Biochemist: What is the target, and where does the binder sit on it?

Structural biologist: It is a NurA domain-containing protein. The site is a mostly helical surface, with a hydrophobic patch bordered by charged side chains.

Biochemist: The target sequence is: MVYWKLPPRIKVLEALGCIADGRIKFLSDNEARVVGSDGTRTYRVVWDGKLGISSNDNGSLYKGYLGYPSIAFLMLKGILPFDEKLASALKGVPWRELNEKFRSYAATENYIRELLAEKGVSWVYVEAFVEKVLSEIKRLKPYRLG

The starting minibinder, 70 residues long, is: RLSDEEYDDIVDVFRLDDPGFPNALKNPRAYRRFRRRVVRLADELAERFGGRFDREVFIARAFAEARALA

Predicted starting complex, target first:
Amino acid sequence: MVYWKLPPRIKVLEALGCIADGRIKFLSDNEARVVGSDGTRTYRVVWDGKLGISSNDNGSLYKGYLGYPSIAFLMLKGILPFDEKLASALKGVPWRELNEKFRSYAATENYIRELLAEKGVSWVYVEAFVEKVLSEIKRLKPYRLG
Amino acid sequence: RLSDEEYDDIVDVFRLDDPGFPNALKNPRAYRRFRRRVVRLADELAERFGGRFDREVFIARAFAEARALA
Repeated sequence: MVYWKLPPRIKVLEALGCIADGRIKFLSDNEARVVGSDGTRTYRVVWDGKLGISSNDNGSLYKGYLGYPSIAFLMLKGILPFDEKLASALKGVPWRELNEKFRSYAATENYIRELLAEKGVSWVYVEAFVEKVLSEIKRLKPYRLG
Repeated sequence: RLSDEEYDDIVDVFRLDDPGFPNALKNPRAYRRFRRRVVRLADELAERFGGRFDREVFIARAFAEARALA
């Protein structure tokens, strides 16, 4: 079995935004299409009904970590924690544009921190939620299909 | 240092997923299970937040919230 590496923290937030934007669409119980935040790319998620999952996003293909399309899929299946209020606050975030502009996940994260503060969302709440999701990924050990 | 409100935020995040939370005070087995979860979580959060995080304060607030809901 080939297990996915823990993703960068920002990818948990990208998954919440993906769900809040309505960018993940199920094709069946075991398959979904995910549209990137700028609408220019699509990803396909395939799931074995257990902990086997694969997606063709760059993180999954080239970095070997559980990418945000797979995280979003598992959140919607109830396997990973999901927070609707936090997801709603992340609606419309242009993740690709921000990541390309700042060229740093840390800098993008600082931008999101300020955005959420303006919406009354505590950054400690966000950090705790991200840790909750990463802890579950570490415990469950989702694996690559194939 | 985290504020009292920030500790409450953390407790709120994790309480949403703990279906045994309301039973912790009335059942010794549920109490031990809840306490193990809180301690494990406190260790993980201490790792994440570093010196800003006081695990004893967090544990105390988690049980205070459980008591308030009982």

Structural biologist: The binder's first helix lies against target V124, Y125, A128, F129 and K132, and its second reaches E127, E131 and S135. Numbers above 70 belong to the target, as does R9; all others here are the binder's. Every structure and outcome is a computed prediction, untested by experiment. Each step is compared with the baseline, the best design so far.

Biochemist: The first step is S3D+V13F+L25A. V13 rests on Y125, A128 and F129, while the two loop residues have no steady contact. What happens to predicted affinity?

Structural biologist: It falls, and no reliable binding pose emerges. Phenylalanine may be too large for valine's place, though the mutations aren't separated.

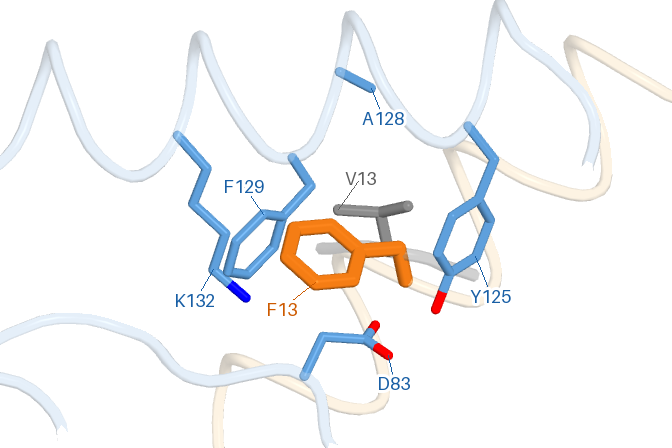
V13F overlaid on the baseline pose near target Y125, A128 and F129, with the old side chain gray, the new one orange and target residues blue. Throughout, dashed lines are the polar contacts of just the one model drawn; some don't hold up in repeat predictions, and the text doesn't count them.

Biochemist: In helix 1, E6 lies against V124, D12 grazes Y125 and D17 has no steady partner. Does E6Y+D12I+D17W retain less predicted affinity?

Structural biologist: Yes, less. Its placement is uncertain, so contacts can't say why, but trading acids for bulky hydrophobics may disturb how the helix docks.

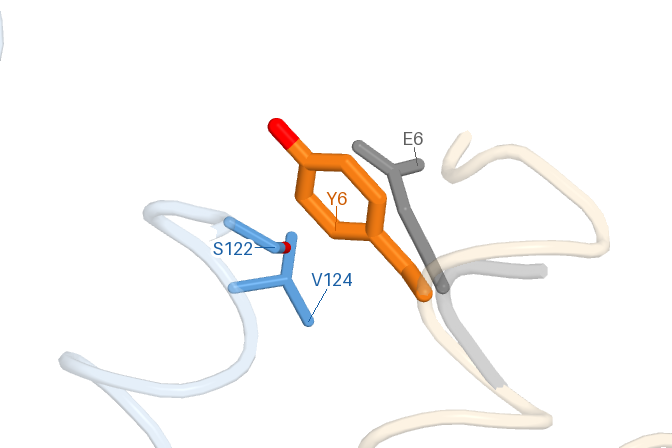
E6Y overlaid on the baseline pose near target S122 and V124.

Biochemist: L2 brushes V124, I10 sits on V124 and A128, and R52 forms a salt bridge with E127. What does L2V+I10L+R52Q do to the modelled complex?

Structural biologist: It weakens it, leaving no clear pose. Glutamine cannot keep the salt bridge, and leucine may fit the patch less well than isoleucine.

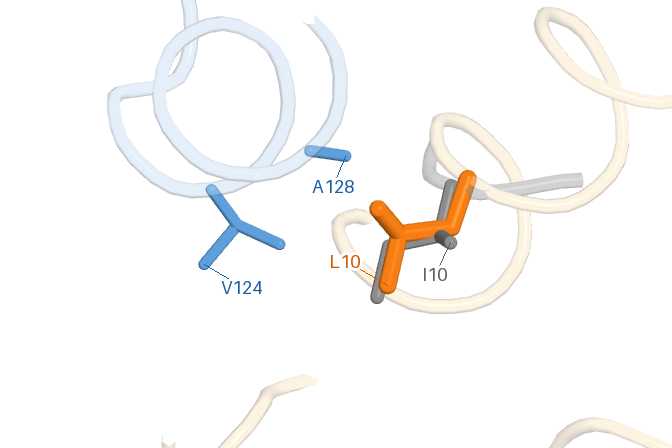
I10L overlaid on the baseline pose near target V124 and A128.

Biochemist: E44 hydrogen-bonds to S135, while D12 and R40 touch little or nothing. Does D12E+R40Y+E44R weaken predicted binding?

Structural biologist: No, it is about the same, so the baseline stays. Y40 meets S135 and R44 pairs with E131, perhaps offsetting lost contacts that include the R52 salt bridge.

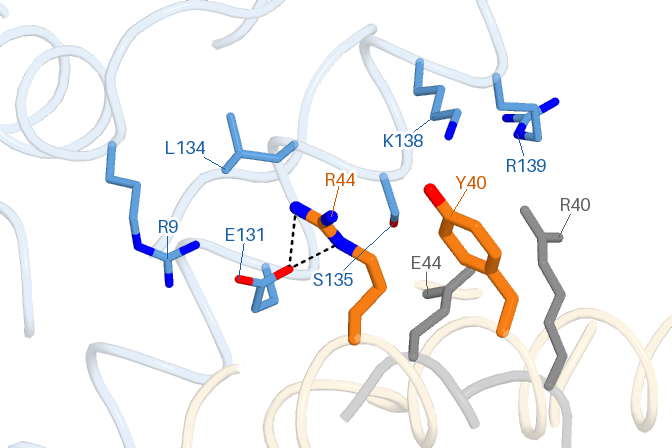
E44R and R40Y near target R9, E131 and S135.

Biochemist: Next is L2A+D9E+R48Y. Beyond L2's light contact, D9 hydrogen-bonds to S122 and lies on Y125, and R48 pairs with E127 beside target R9 and E131. What happens to predicted affinity?

Structural biologist: It drops, with no dependable pose. Removing a positive charge beside the target's glutamates is a plausible cause.

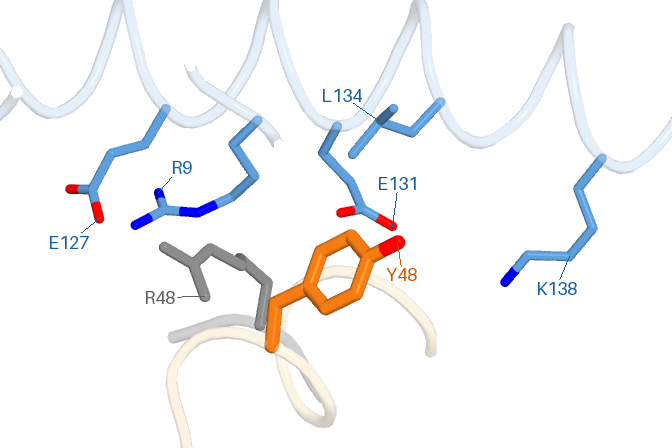
R48Y overlaid on the baseline pose near target R9, E127 and E131.

Biochemist: E6 and F49 both touch V124, F49 also meets E127, and D9 holds S122. Does E6D+D9E+F49V retain less predicted affinity?

Structural biologist: Yes, and its position is unresolved. Shorter side chains at 6 and 49 may leave V124 poorly covered.

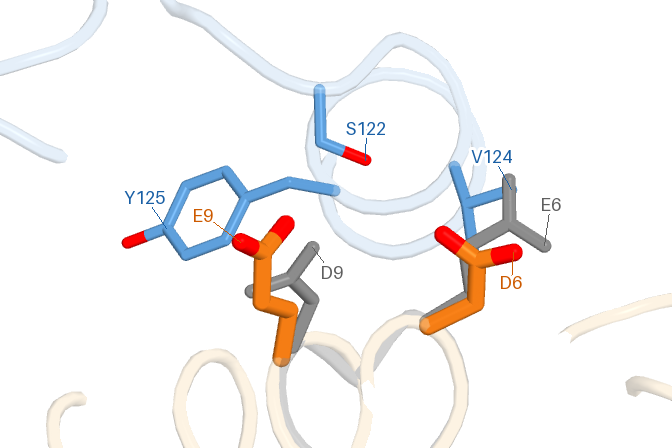
D9E and E6D overlaid on the baseline pose near target S122, V124 and Y125.

Biochemist: D9 contacts S122 and Y125, whereas L41 in helix 2 and G51 in a loop have no steady partners. What does D9L+L41F+G51P do to the modelled complex?

Structural biologist: It strengthens it greatly, and this becomes the baseline. L9 gives up the hydrogen bond but lies on Y125, F41 reaches E131 and K132, and L16 gains contact with D83. Leucine probably suits the aromatic ring better than aspartate, while phenylalanine can cover the carbon stems of charged side chains. P51 has no steady contact, and no mutation can be credited alone.

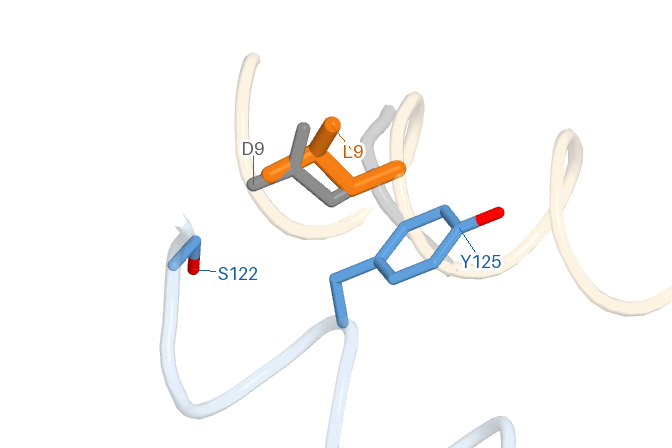
D9L near target S122 and Y125.

Biochemist: L2 and E6 still sit by V124, and R48 pairs with E127. Does L2W+E6Y+R48Q make a weaker predicted binder?

Structural biologist: Yes, far weaker, with no trustworthy pose. The lost salt bridge or crowding around V124 could be responsible.

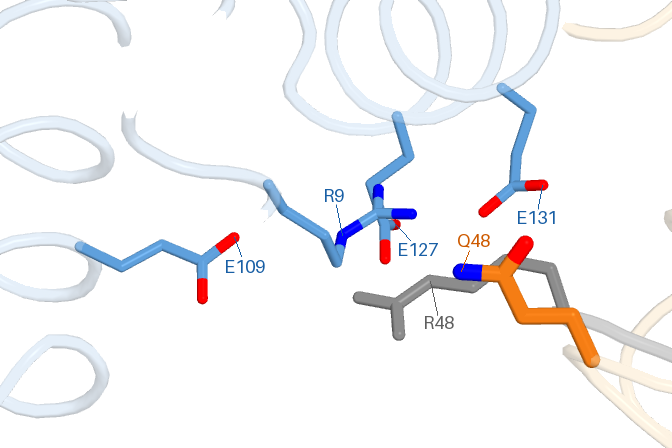
R48Q overlaid on the baseline pose near target R9, E109, E127 and E131.

Biochemist: E6 touches V124, F14's backbone hydrogen-bonds to K132, and F49 rests on E127. What does E6S+F14I+F49E do to predicted affinity?

Structural biologist: It reduces it sharply, and the binder finds no definite position. Glutamate at 49 might repel E127, and losing both aromatic rings may loosen the packing.

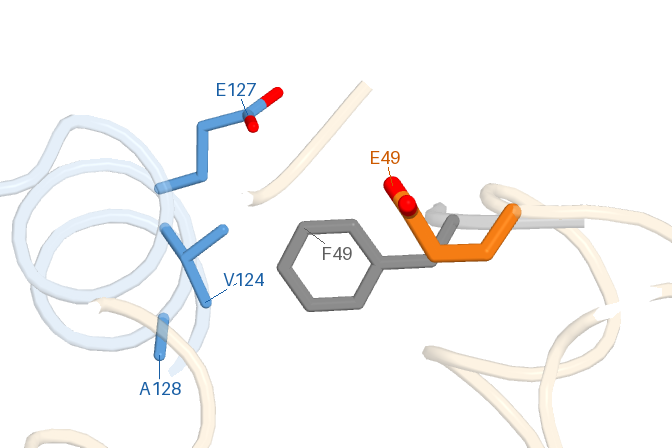
F49E overlaid on the baseline pose near target V124, E127 and A128.

Biochemist: L16 lies against D83 and F129, L45 against A128 and E131, and R48 bridges to E127. Does L16Q+L45Y+R48D retain less predicted affinity?

Structural biologist: Yes, much less. Q16 hydrogen-bonds to the F82 backbone and Y45 touches E131, but D48 puts a negative charge near E131, and L9 leaves Y125. Repulsion replacing attraction likely contributes.

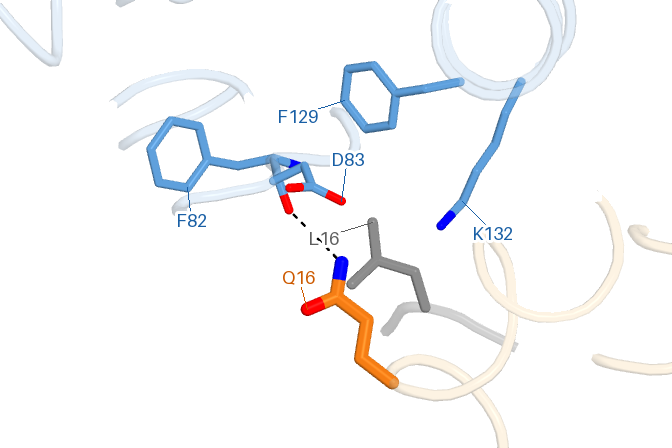
L16Q near target F82, D83, F129 and K132.

Biochemist: L9 and V13 share Y125, and F41 covers E131 and K132. What does L9R+V13F+F41Y do to the modelled complex?

Structural biologist: It weakens it severely, leaving no reliable pose. Added charge and bulk probably suit the hydrophobic patch poorly; the tyrosine's effect can't be separated.

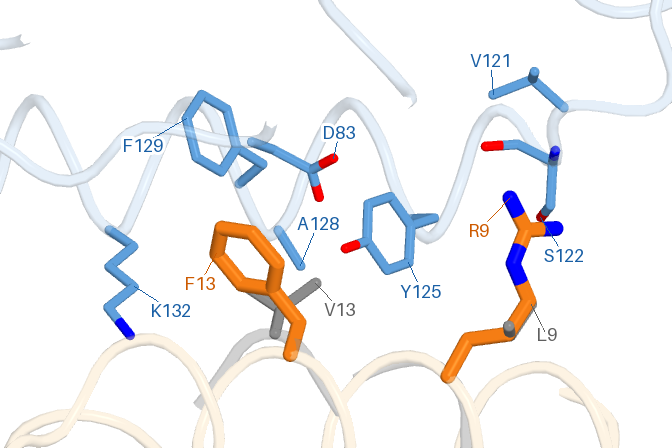
V13F and L9R overlaid on the baseline pose near target Y125, A128 and F129.

Biochemist: L2 grazes V124, F41 lies on E131 and K132, and E44 bonds to S135. Does L2I+F41L+E44A weaken predicted binding?

Structural biologist: Yes. I2 still grazes V124, but L41 keeps only K132, and A44 cannot make the side-chain hydrogen bond. Helix 2 seems to lose some of its hold.

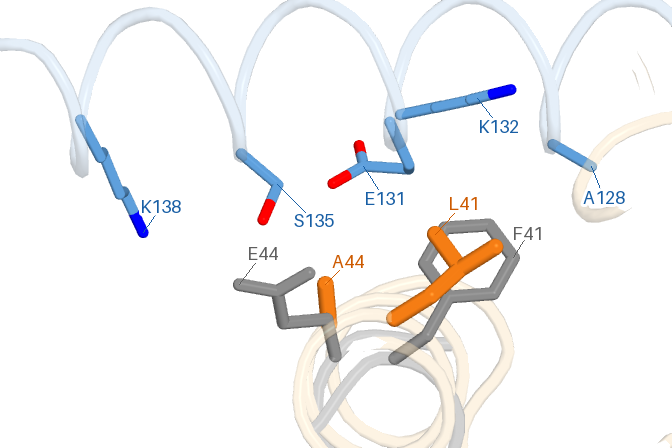
F41L and E44A near target E131, K132 and S135.

Biochemist: D17, at the end of helix 1, just brushes P81 and F82, and loop residues G20 and P22 have no steady contact. What does D17N+G20E+P22R do to predicted affinity?

Structural biologist: It raises it, giving a new baseline. N17 settles against P81, F129 and K132, and D18 gains a salt bridge with K132, although the backbone hydrogen bonds from V13 and F14 go. A neutral amide may sit more easily than an acid beside those hydrophobic rings. E20 and R22 stay clear of the target but could reshape the loop.

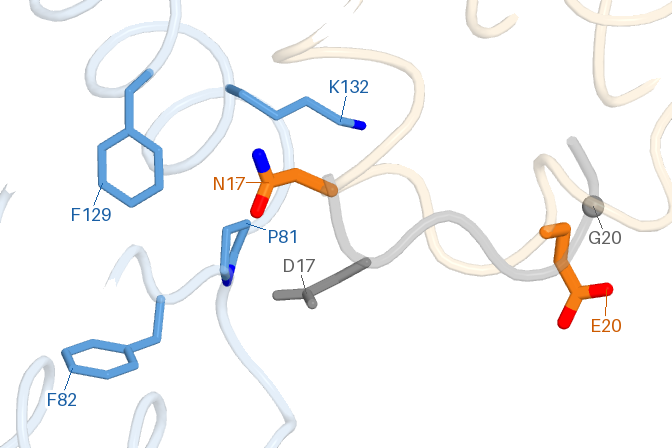
D17N and G20E with target P81, F82, F129 and K132.

Biochemist: E6 meets V124, P19 skims K132, E136 and R139, and L45 rests on A128 and E131. Does E6R+P19D+L45E retain less predicted affinity?

Structural biologist: Yes, far less, without a settled pose. One likely cost is putting an acid between nonpolar A128 and acidic E131.

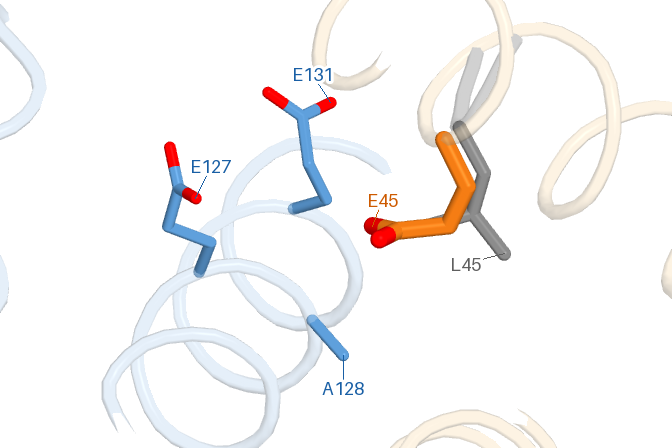
L45E overlaid on the baseline pose near target E127, A128 and E131.

Biochemist: V13 and N17 share F129, and E44 now pairs with K138 as well as bonding to S135. What does V13W+N17D+E44R do to the modelled complex?

Structural biologist: It weakens it greatly, and the pose is uncertain. E44R was tolerated earlier alongside other mutations, so tryptophan's bulk or the restored acid at 17 seems likelier, though arginine could now repel K138.

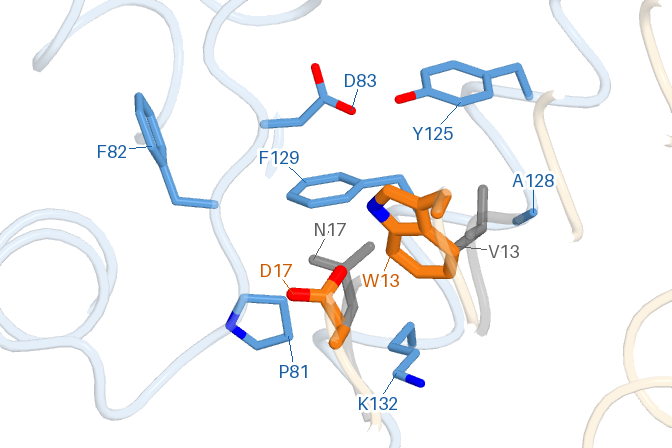
V13W and N17D with target P81, Y125, F129 and K132.

Biochemist: I10 and V13 cover the patch around A128, and D18 pairs with K132. Does I10V+V13A+D18F make a weaker predicted binder?

Structural biologist: Yes, much weaker. None of the new residues keeps a steady contact, and F14 and F49 lose some packing too. The smaller side chains probably underfill the patch, while phenylalanine forfeits the salt bridge.

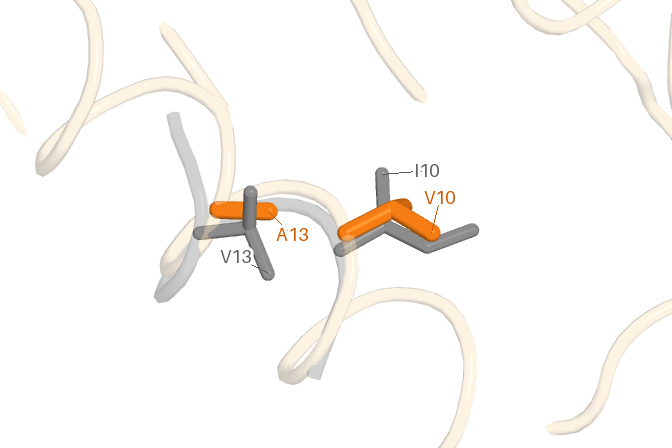
V13A and I10V, with the baseline binder overlaid on the variant's pose.

Biochemist: E6 and F49 flank V124, and R48 now bridges to both E109 and E127. What does E6K+R48K+F49V do to predicted affinity?

Structural biologist: It cuts it steeply, with no clear placement. Lysine keeps the charge at 48 but may not span both glutamates as arginine does; either other mutation could also be responsible.

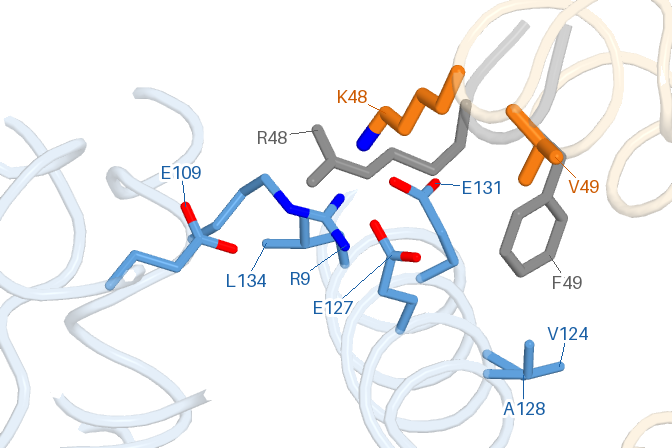
R48K and F49V overlaid on the baseline pose near target E109, V124 and E127.

Biochemist: E6 lies on V124, L2 grazes it, and R40 only brushes K138. Does L2F+E6K+R40Y retain less predicted affinity?

Structural biologist: Yes, far less. As with every variant changing E6, no dependable pose appears, although its contact with V124 doesn't explain that sensitivity.

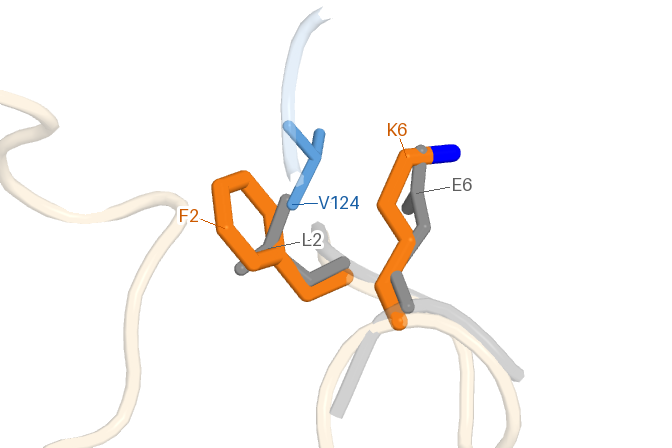
E6K and L2F overlaid on the baseline pose near target V124.

Biochemist: In helix 2, F34 has no steady target contact, F41 covers E131 and K132, and E44 holds S135 and K138. What does F34L+F41L+E44A do to the modelled complex?

Structural biologist: It weakens it greatly. L41 has no steady contact, A44 merely grazes E131, and N17 loses its packing. F41L+E44A accompanied a loss before, and F34L may additionally disturb the binder's own core.

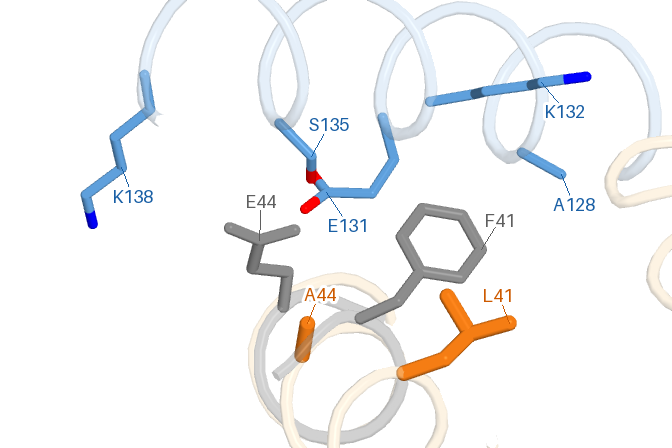
E44A and F41L with target E131, K132, S135 and K138.

Biochemist: Which design comes out best overall?

Structural biologist: The one carrying D9L+L41F+G51P and D17N+G20E+P22R. It is predicted to bind far better than the start, with a confidently modelled interface. Its sequence is: RLSDEEYDLIVDVFRLNDPEFRNALKNPRAYRRFRRRVVRFADELAERFGPRFDREVFIARAFAEARALA

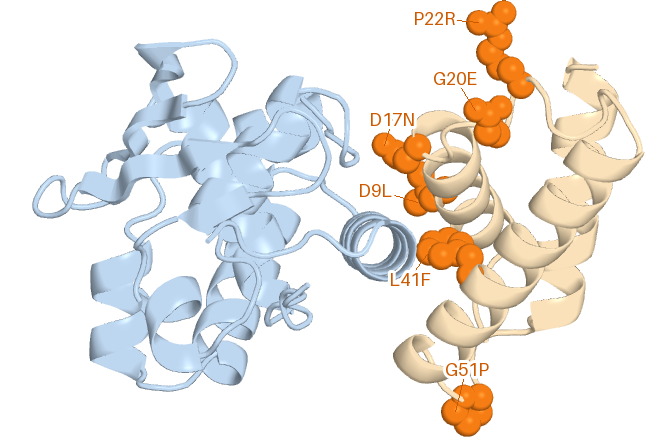
The final complex, with the target pale blue, the binder pale orange and side chains that differ from the start as orange spheres.

Biochemist: What does this target want from a binder?

Structural biologist: Mutations came in groups, so preferences at single positions are inferences. On helix 1, the predictions favor medium-sized aliphatic side chains, L9, I10 and V13, over the patch formed by V124, Y125, A128 and F129. They also favor keeping E6 beside V124 and F14 against K132, with neutral N17 by P81 and acidic D18 pairing with K132.

On helix 2, they favor aromatic F41 over E131 and K132, hydrophobic L45 on A128 and E131, and aromatic F49 on V124 and E127. At the rim, R48 pairs with E109 and E127, and E44 meets S135 and K138, though one variant tolerates arginine at 44. The predictions argue against aromatic bulk at 13, shrinking 10 and 13 together, replacing E6 or R48, and placing acids at 45, 48 or 49 opposite the target's glutamates.